The target is a DUF1330 domain-containing protein from Flavobacteriaceae.

Target sequence: MGEQHYVNMNTEQVSDFANNQSKDSVVMLNMVKYKAVVPETGMTGKESYKEYMRQATPFFLKANAEIVFYGSPKHMLIGPEEDILWDDVLIVKYNSVTDFMSMIMDKGYPSNLRAQALLDSRLIHCTPNQKK

Starting nanobody, numbered sequentially along the chain: DVQLVESGGGLVQPGGSLRLSCAASGFTLSIYIMGWFRQAPGKEREFIGAISEDGSSTWYAYSEKGRFTISRDNSKNTLYLQMNSLRPEDTAVYYCAAVPPDFDDSFLQKYWGQGTLVTVSS

In silico complex, binder last:
Amino acid sequence: MGEQHYVNMNTEQVSDFANNQSKDSVVMLNMVKYKAVVPETGMTGKESYKEYMRQATPFFLKANAEIVFYGSPKHMLIGPEEDILWDDVLIVKYNSVTDFMSMIMDKGYPSNLRAQALLDSRLIHCTPNQKK
Amino acid sequence: DVQLVESGGGLVQPGGSLRLSCAASGFTLSIYIMGWFRQAPGKEREFIGAISEDGSSTWYAYSEKGRFTISRDNSKNTLYLQMNSLRPEDTAVYYCAAVPPDFDDSFLQKYWGQGTLVTVSS
């Protein structure tokens, strides 16, 4: 079986997202599984992801990003019996599609460092069903 | 006991300049990325600019390029915002914020000051 680790944007989904004309805020559900060791640096995946977050901080600021939730899953109360939990979950709110797209298209945004840190991830765009 | 206190706000004529200061107590600014934000009446808080821990890099909101300059003096534990060519639409409460170096200790992440009011009016 080939490797099925998702650490980079889906080109077609990003195009559909970018063409969304909604002016509503966007909420990003981010679930990550860290590499044990990042081959390029010898750092752990968790430490490498912290470095990614540090370098990405100015871009999160420019995008008006707000962390709504940050936590580490502990128990799979409903799900496959022996499923492996994600290591961390982050929920981040951005003011608009434009803000998020401006961030990820910024030449300085460290997307490769994020991908290097992770064994697997999900980044899921959600639209709030309840306004504030 | 971490505190950020902005000062230097006030009433200024259109076209004028102001320099805002943000003084920190209870922590050392040199290990934080520092930012300036503002909130006009009835609007969301918006980013103005940020400066790296040692001051070597700055980042500005696209719309603020050229009129505002952020700087820091780590020996005085102080952050500055120089605002030139002020316009009525710059009227807002201005906030400084420190981004903690340890990302996993708080859900809200930033230490905010109380704000200083800038009014640009004839």

All structures and binding effects described here are computed predictions rather than measurements.

## Trial 1

The predicted affinity conferred by Ile33Tyr+Val99Tyr trails that of the starting design. Originally, Ile33 in CDR1 grazes target Thr57 and Leu61, and Val99 in CDR3 rests against Leu61. The variant cannot be placed reliably, so crowding of this helix by two aromatic rings is only a possibility.

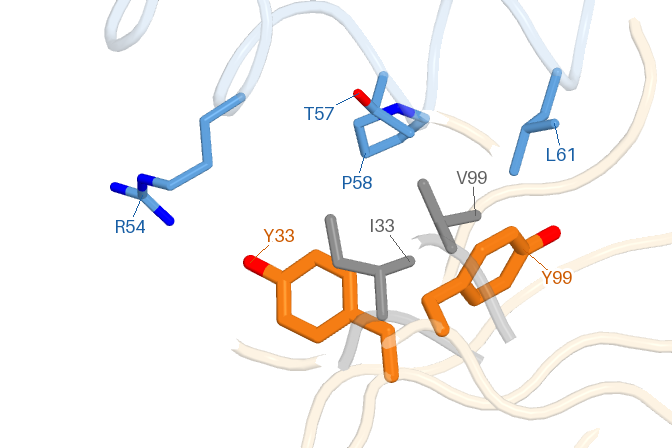
Ile33Tyr+Val99Tyr near target Arg54, Thr57, Pro58 and Leu61, with old side chains gray, new ones orange and target residues blue. The close-ups each come from a single predicted structure, whose polar contacts are dashed; the text goes by what most predictions agree on, which may be fewer bonds.

## Trial 2

Ile33Tyr+Lys110Trp is predicted to render the binder less potent than the starting design. Both original residues touch the target lightly, with Lys110 in CDR3 reaching target Leu61 and Ala65. No dependable pose emerges to explain the loss.

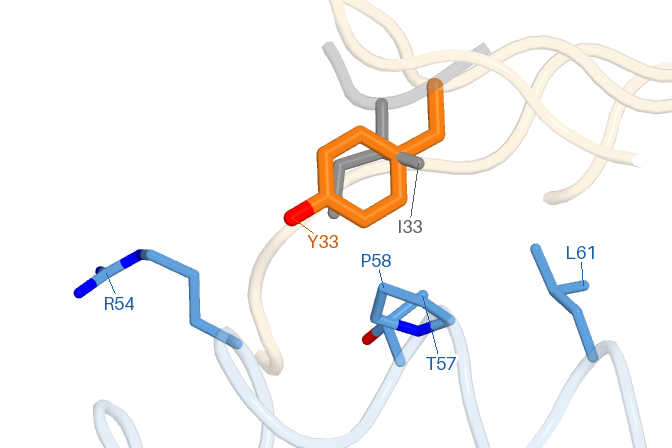
Ile33Tyr beside target Arg54, Thr57, Pro58 and Leu61.

## Trial 3

With Val99Asp+Phe107Met, binding is expected to be looser than at the start. Val99 originally contacts target Leu61, while Phe107 in CDR3 brushes target Ile67. A carboxylate would plausibly suit the leucine poorly, but the variant's placement is too uncertain to show this.

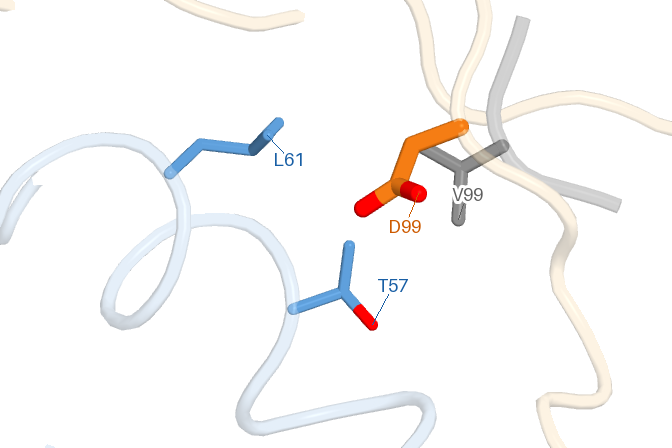
Val99Asp beside target Thr57 and Leu61.

## Trial 4

The modelled affinity of Ala50Leu+Val99Ile falls below that of the starting design, which is retained. Ala50 in CDR2 and Val99 both border target Leu61, the alanine only marginally. Room for larger side chains may be limited, although no trustworthy pose is available to confirm it.

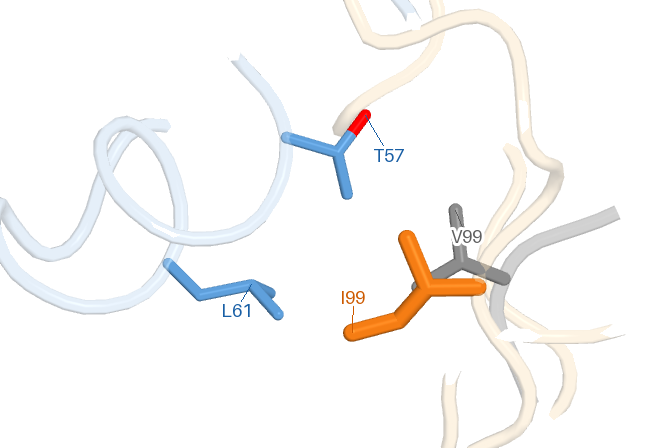
Val99Ile, laid onto the earlier design's pose, with target Thr57 and Leu61.

## Trial 5

Trp59Leu+Leu108Gly is predicted to make the binder far more potent than the starting design, and both mutations are carried forward. In CDR2, Leu59 keeps the tryptophan's contacts with target Pro58 and Lys62 and adds Phe59. In CDR3, Gly108 grazes target Ile67, whereas the leucine had no stable partner.

Elsewhere, binder Ile33 meets target Arg54, binder Ala50 meets target Pro58, and binder Asp104 hydrogen-bonds to target Tyr70. Reduced bulk may let the nanobody settle closer, but neither mutation can be credited alone.

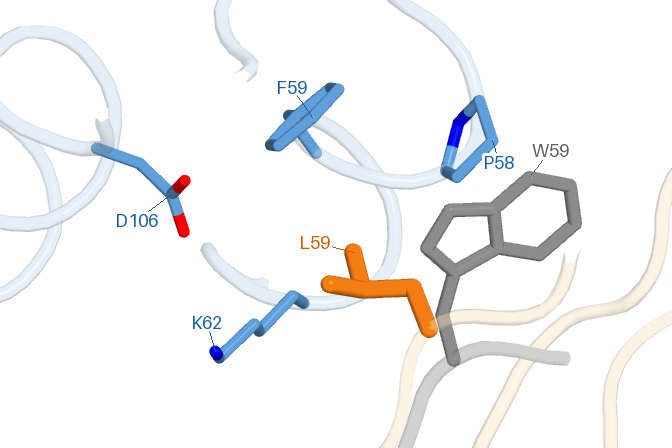
Trp59Leu with target Pro58, Phe59, Lys62 and Asp106.

## Trial 6

Val99Ile+Phe103Tyr is expected to bind more loosely than the best design so far. The pose changes, and Ile99 keeps target Thr57 but loses Leu61. Phe103 in CDR3 lies among target Met53, Ile67, Tyr70 and Leu90, whereas Tyr103 meets target Glu51 and Gln55. The added hydroxyl may be unwelcome in the original, largely nonpolar patch.

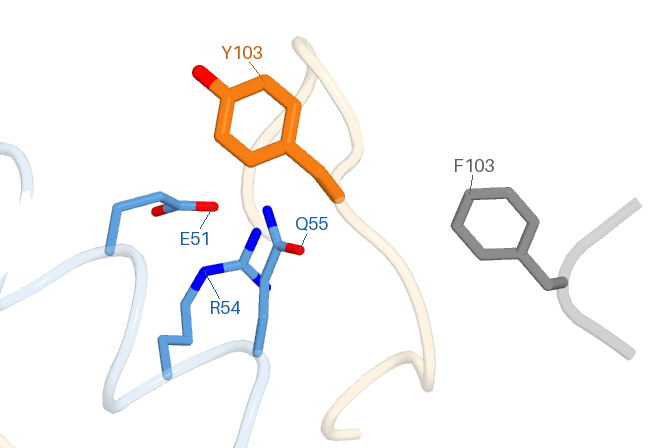
Phe103Tyr with target Glu51, Arg54 and Gln55, the old binder laid onto the new pose.

## Trial 7

The computed affinity of Asp104Lys+Phe107Val lies far below that of the best design so far. Asp104 forms a salt bridge with target Lys50 alongside its hydrogen bond, and Phe107 covers the target strand from Ile67 to Tyr70. In the variant's altered pose, Lys104 merely skims target Asn8, and Val107 has no lasting contact. Charge repulsion and lost strand coverage could both contribute.

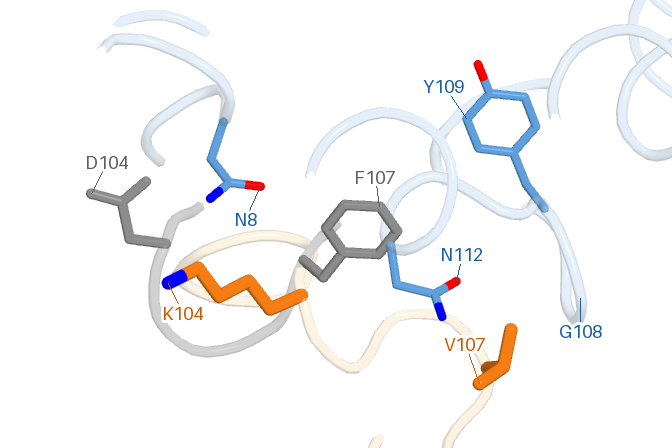
Asp104Lys+Phe107Val with target Asn8, Gly108, Tyr109 and Asn112, the old binder laid onto the new pose.

## Trial 8

Phe103Ile+Phe107Met is predicted to render the binder more potent than the best design so far, and the pair is kept. Ile103 retains target Ile67 and Tyr70 but gives up Met53 and Leu90. Met107 retains target Phe69 and Tyr70 but gives up Ile67 and Val68. These narrower contacts do not explain the gain, though nonaromatic hydrophobic side chains may fit the strand more comfortably.

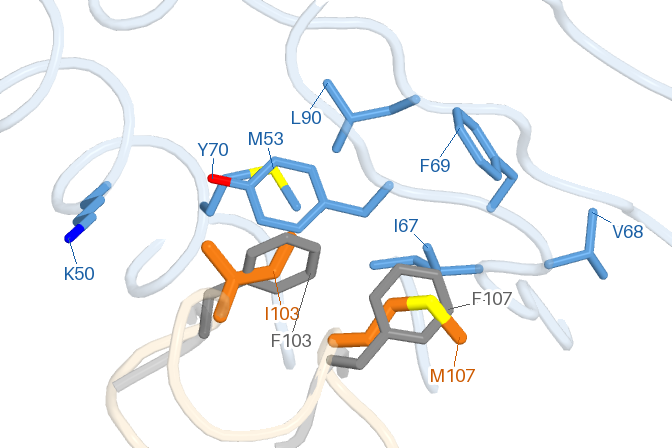
Phe103Ile+Phe107Met with target Lys50, Met53, Ile67 to Tyr70, and Leu90.

## Trial 9

With Pro100Asn+Gly108Leu, binding is expected to be tighter than in the best design so far, and both mutations are adopted. CDR3 position 100 has no persistent target contact before or after. The restored Leu108 now nestles against target Phe60 and Ile67, a nonpolar surface suited to leucine.

Binder Pro101 replaces Ile33 against target Arg54, while binder Asp104 and Met107 gain packing with target Lys50 and Ile67, respectively. Removing the proline may help the loop rearrange, but the two effects are not separated.

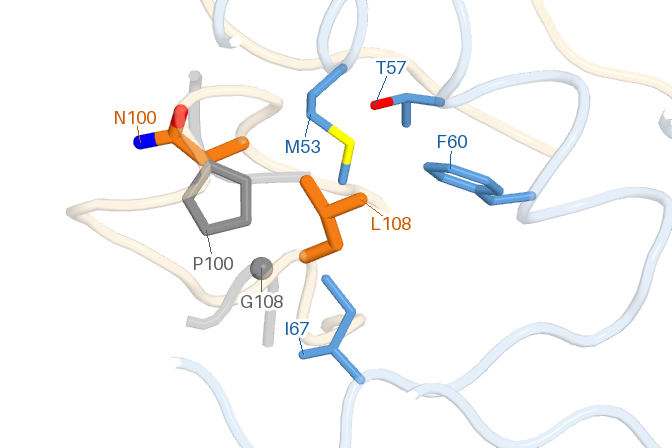
Pro100Asn+Gly108Leu with target Met53, Thr57, Phe60 and Ile67.

## Trial 10

The predicted affinity conferred by Glu53Ile+Met107Phe trails that of the best design so far by a wide margin. Glu53 in CDR2 forms a salt bridge with target Arg54, whereas Ile53 finds no steady partner. Met107 spans target Ile67, Phe69 and Tyr70, but Phe107 reaches only Tyr70. These losses apparently outweigh a new contact between binder Pro101 and target Thr57.

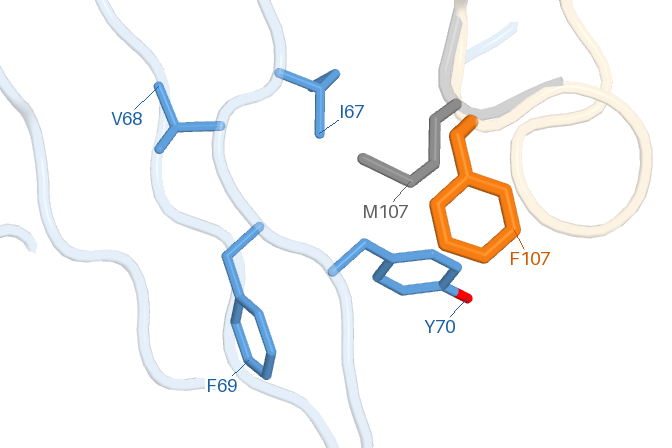
Met107Phe beside target Ile67, Val68, Phe69 and Tyr70.

## Trial 11

Glu53Val+Asp104Thr is predicted to leave the binder far less potent than the best design so far. Glu53 loses its salt bridge to target Arg54, and Asp104 loses those to target Lys46 and Lys50, along with its hydrogen bond to Tyr70. In a different pose, Val53 only brushes target Thr11 and Ser15, and Thr104 grazes target Asn8. The two acids may therefore help orient the nanobody.

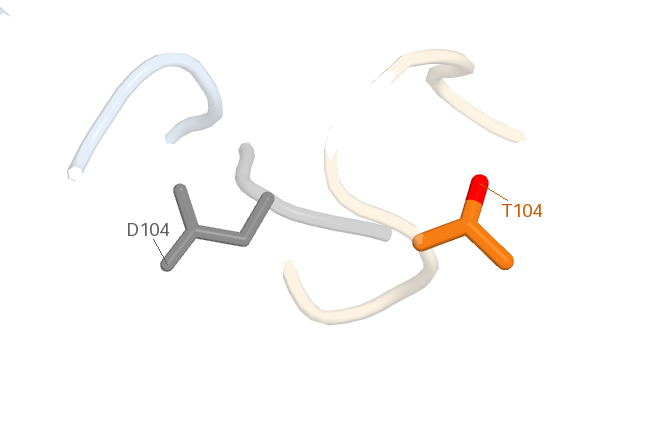
Asp104Thr, the old binder laid onto the new pose, with no target residue near enough to draw.

## Trial 12

Leu59Trp+Val99Ile is expected to bind less tightly than the best design so far. Trp59 loses target Lys62, and Ile99 loses target Thr57. Binder Ile33 and Ala50 also leave target Pro58, and binder Phe37 leaves target Leu61. Binder Tyr62 gains contact with target Lys62 and hydrogen bonds to target Asp106 and the Ser102 backbone, yet the added bulk seems to unsettle packing along the helix.

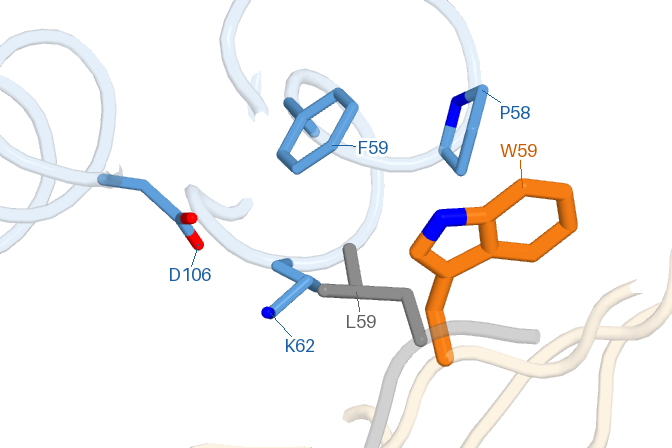
Leu59Trp with target Pro58, Phe59, Lys62 and Asp106.

## Trial 13

The modelled affinity of Ala50Val+Leu59Val is lower than that of the best design so far. Val50 keeps target Pro58 and adds Leu61, but binder Phe37 loses its own contact with that leucine. Val59 holds target Pro58 and Phe59 but misses Lys62, perhaps because it is too short.

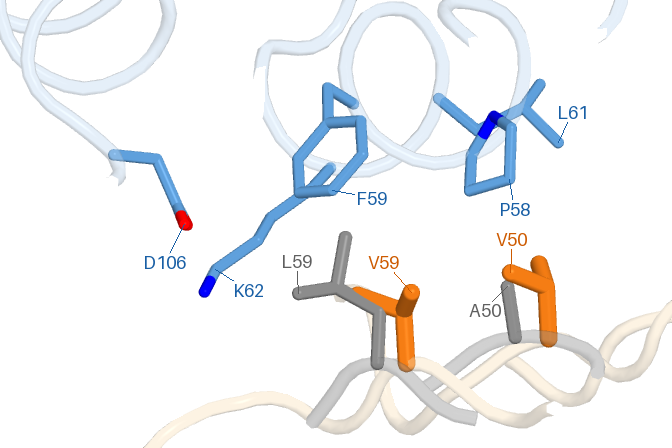
Ala50Val+Leu59Val with target Pro58, Phe59, Leu61, Lys62 and Asp106.

## Trial 14

Ile33Leu+Leu59Trp is predicted to make the binder less potent than the best design so far. Leu33 adds target Leu61 to its Thr57 and Pro58 contacts, and binder Pro101 also reaches Thr57. However, Trp59 again loses target Lys62, and binder Ala50 leaves target Pro58. The recurrence suggests that tryptophan fits poorly here, although it is never tested alone.

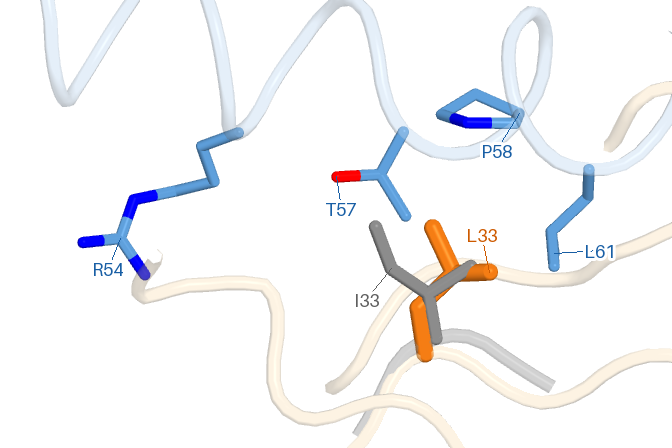
Ile33Leu beside target Arg54, Thr57, Pro58 and Leu61.

## Trial 15

With Ile33Trp+Ile103Gln, binding is expected to be far looser than in the best design so far. Trp33 adds target Leu61, but polar Gln103 abandons target Met53, Ile67 and Tyr70. Salt bridges from binder Glu53 and Asp102 to target Arg54 and Lys50, respectively, disappear, as does binder Ala50's contact with target Pro58. New packing of binder Pro101 on target Thr57, and of binder Met107 and Leu108 on target Met53, apparently cannot compensate.

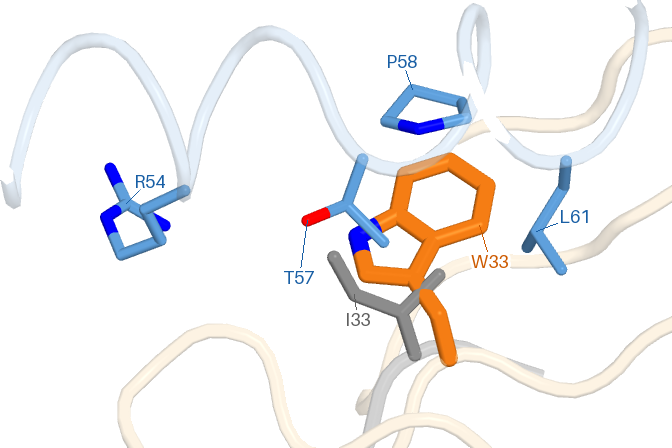
Ile33Trp beside target Arg54, Thr57, Pro58 and Leu61.

## Final design and target preferences

The best design overall comes from trial 9 and carries Trp59Leu+Pro100Asn+Phe103Ile+Phe107Met. Its interface is confidently modelled, and its predicted binding is far better than at the start.

Final sequence: DVQLVESGGGLVQPGGSLRLSCAASGFTLSIYIMGWFRQAPGKEREFIGAISEDGSSTLYAYSEKGRFTISRDNSKNTLYLQMNSLRPEDTAVYYCAAVNPDIDDSMLQKYWGQGTLVTVSS

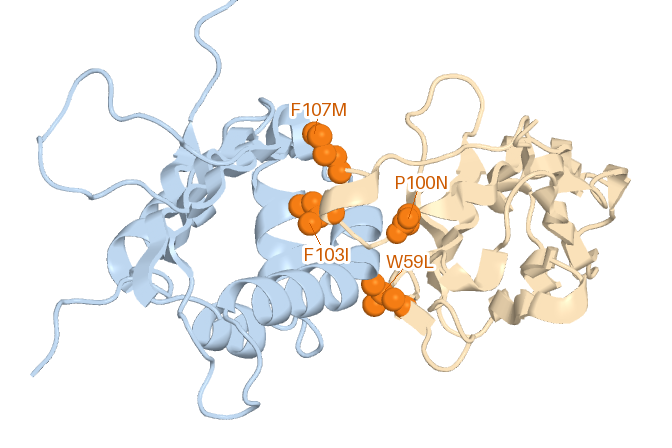
The final complex, with the target pale blue, the binder pale orange and side chains that differ from the start as orange spheres.

Along the target helix from Thr57 to Lys62, the predictions favor compact nonpolar binder residues: Ile33, Ala50, Leu59 and Val99, supported by framework Phe37 and Phe47 and by Lys110. Against the target's Ile67 to Tyr70 strand and nearby Met53 and Phe60, they favor the binder's nonaromatic, hydrophobic Ile103, Met107 and Leu108. They also favor acids facing the target's basic residues, with binder Glu53 at target Arg54, Asp102 at Lys50, and Asp104 at Lys46 and Lys50.

Because mutations come in pairs, individual preferences remain inferences. On that basis, the predictions argue against aromatic residues at binder positions 33 and 59, enlargement at 50 or 99, valine at 59 or 107, polar side chains at 99 or 103, and removal of the negative charge at 53 or 104.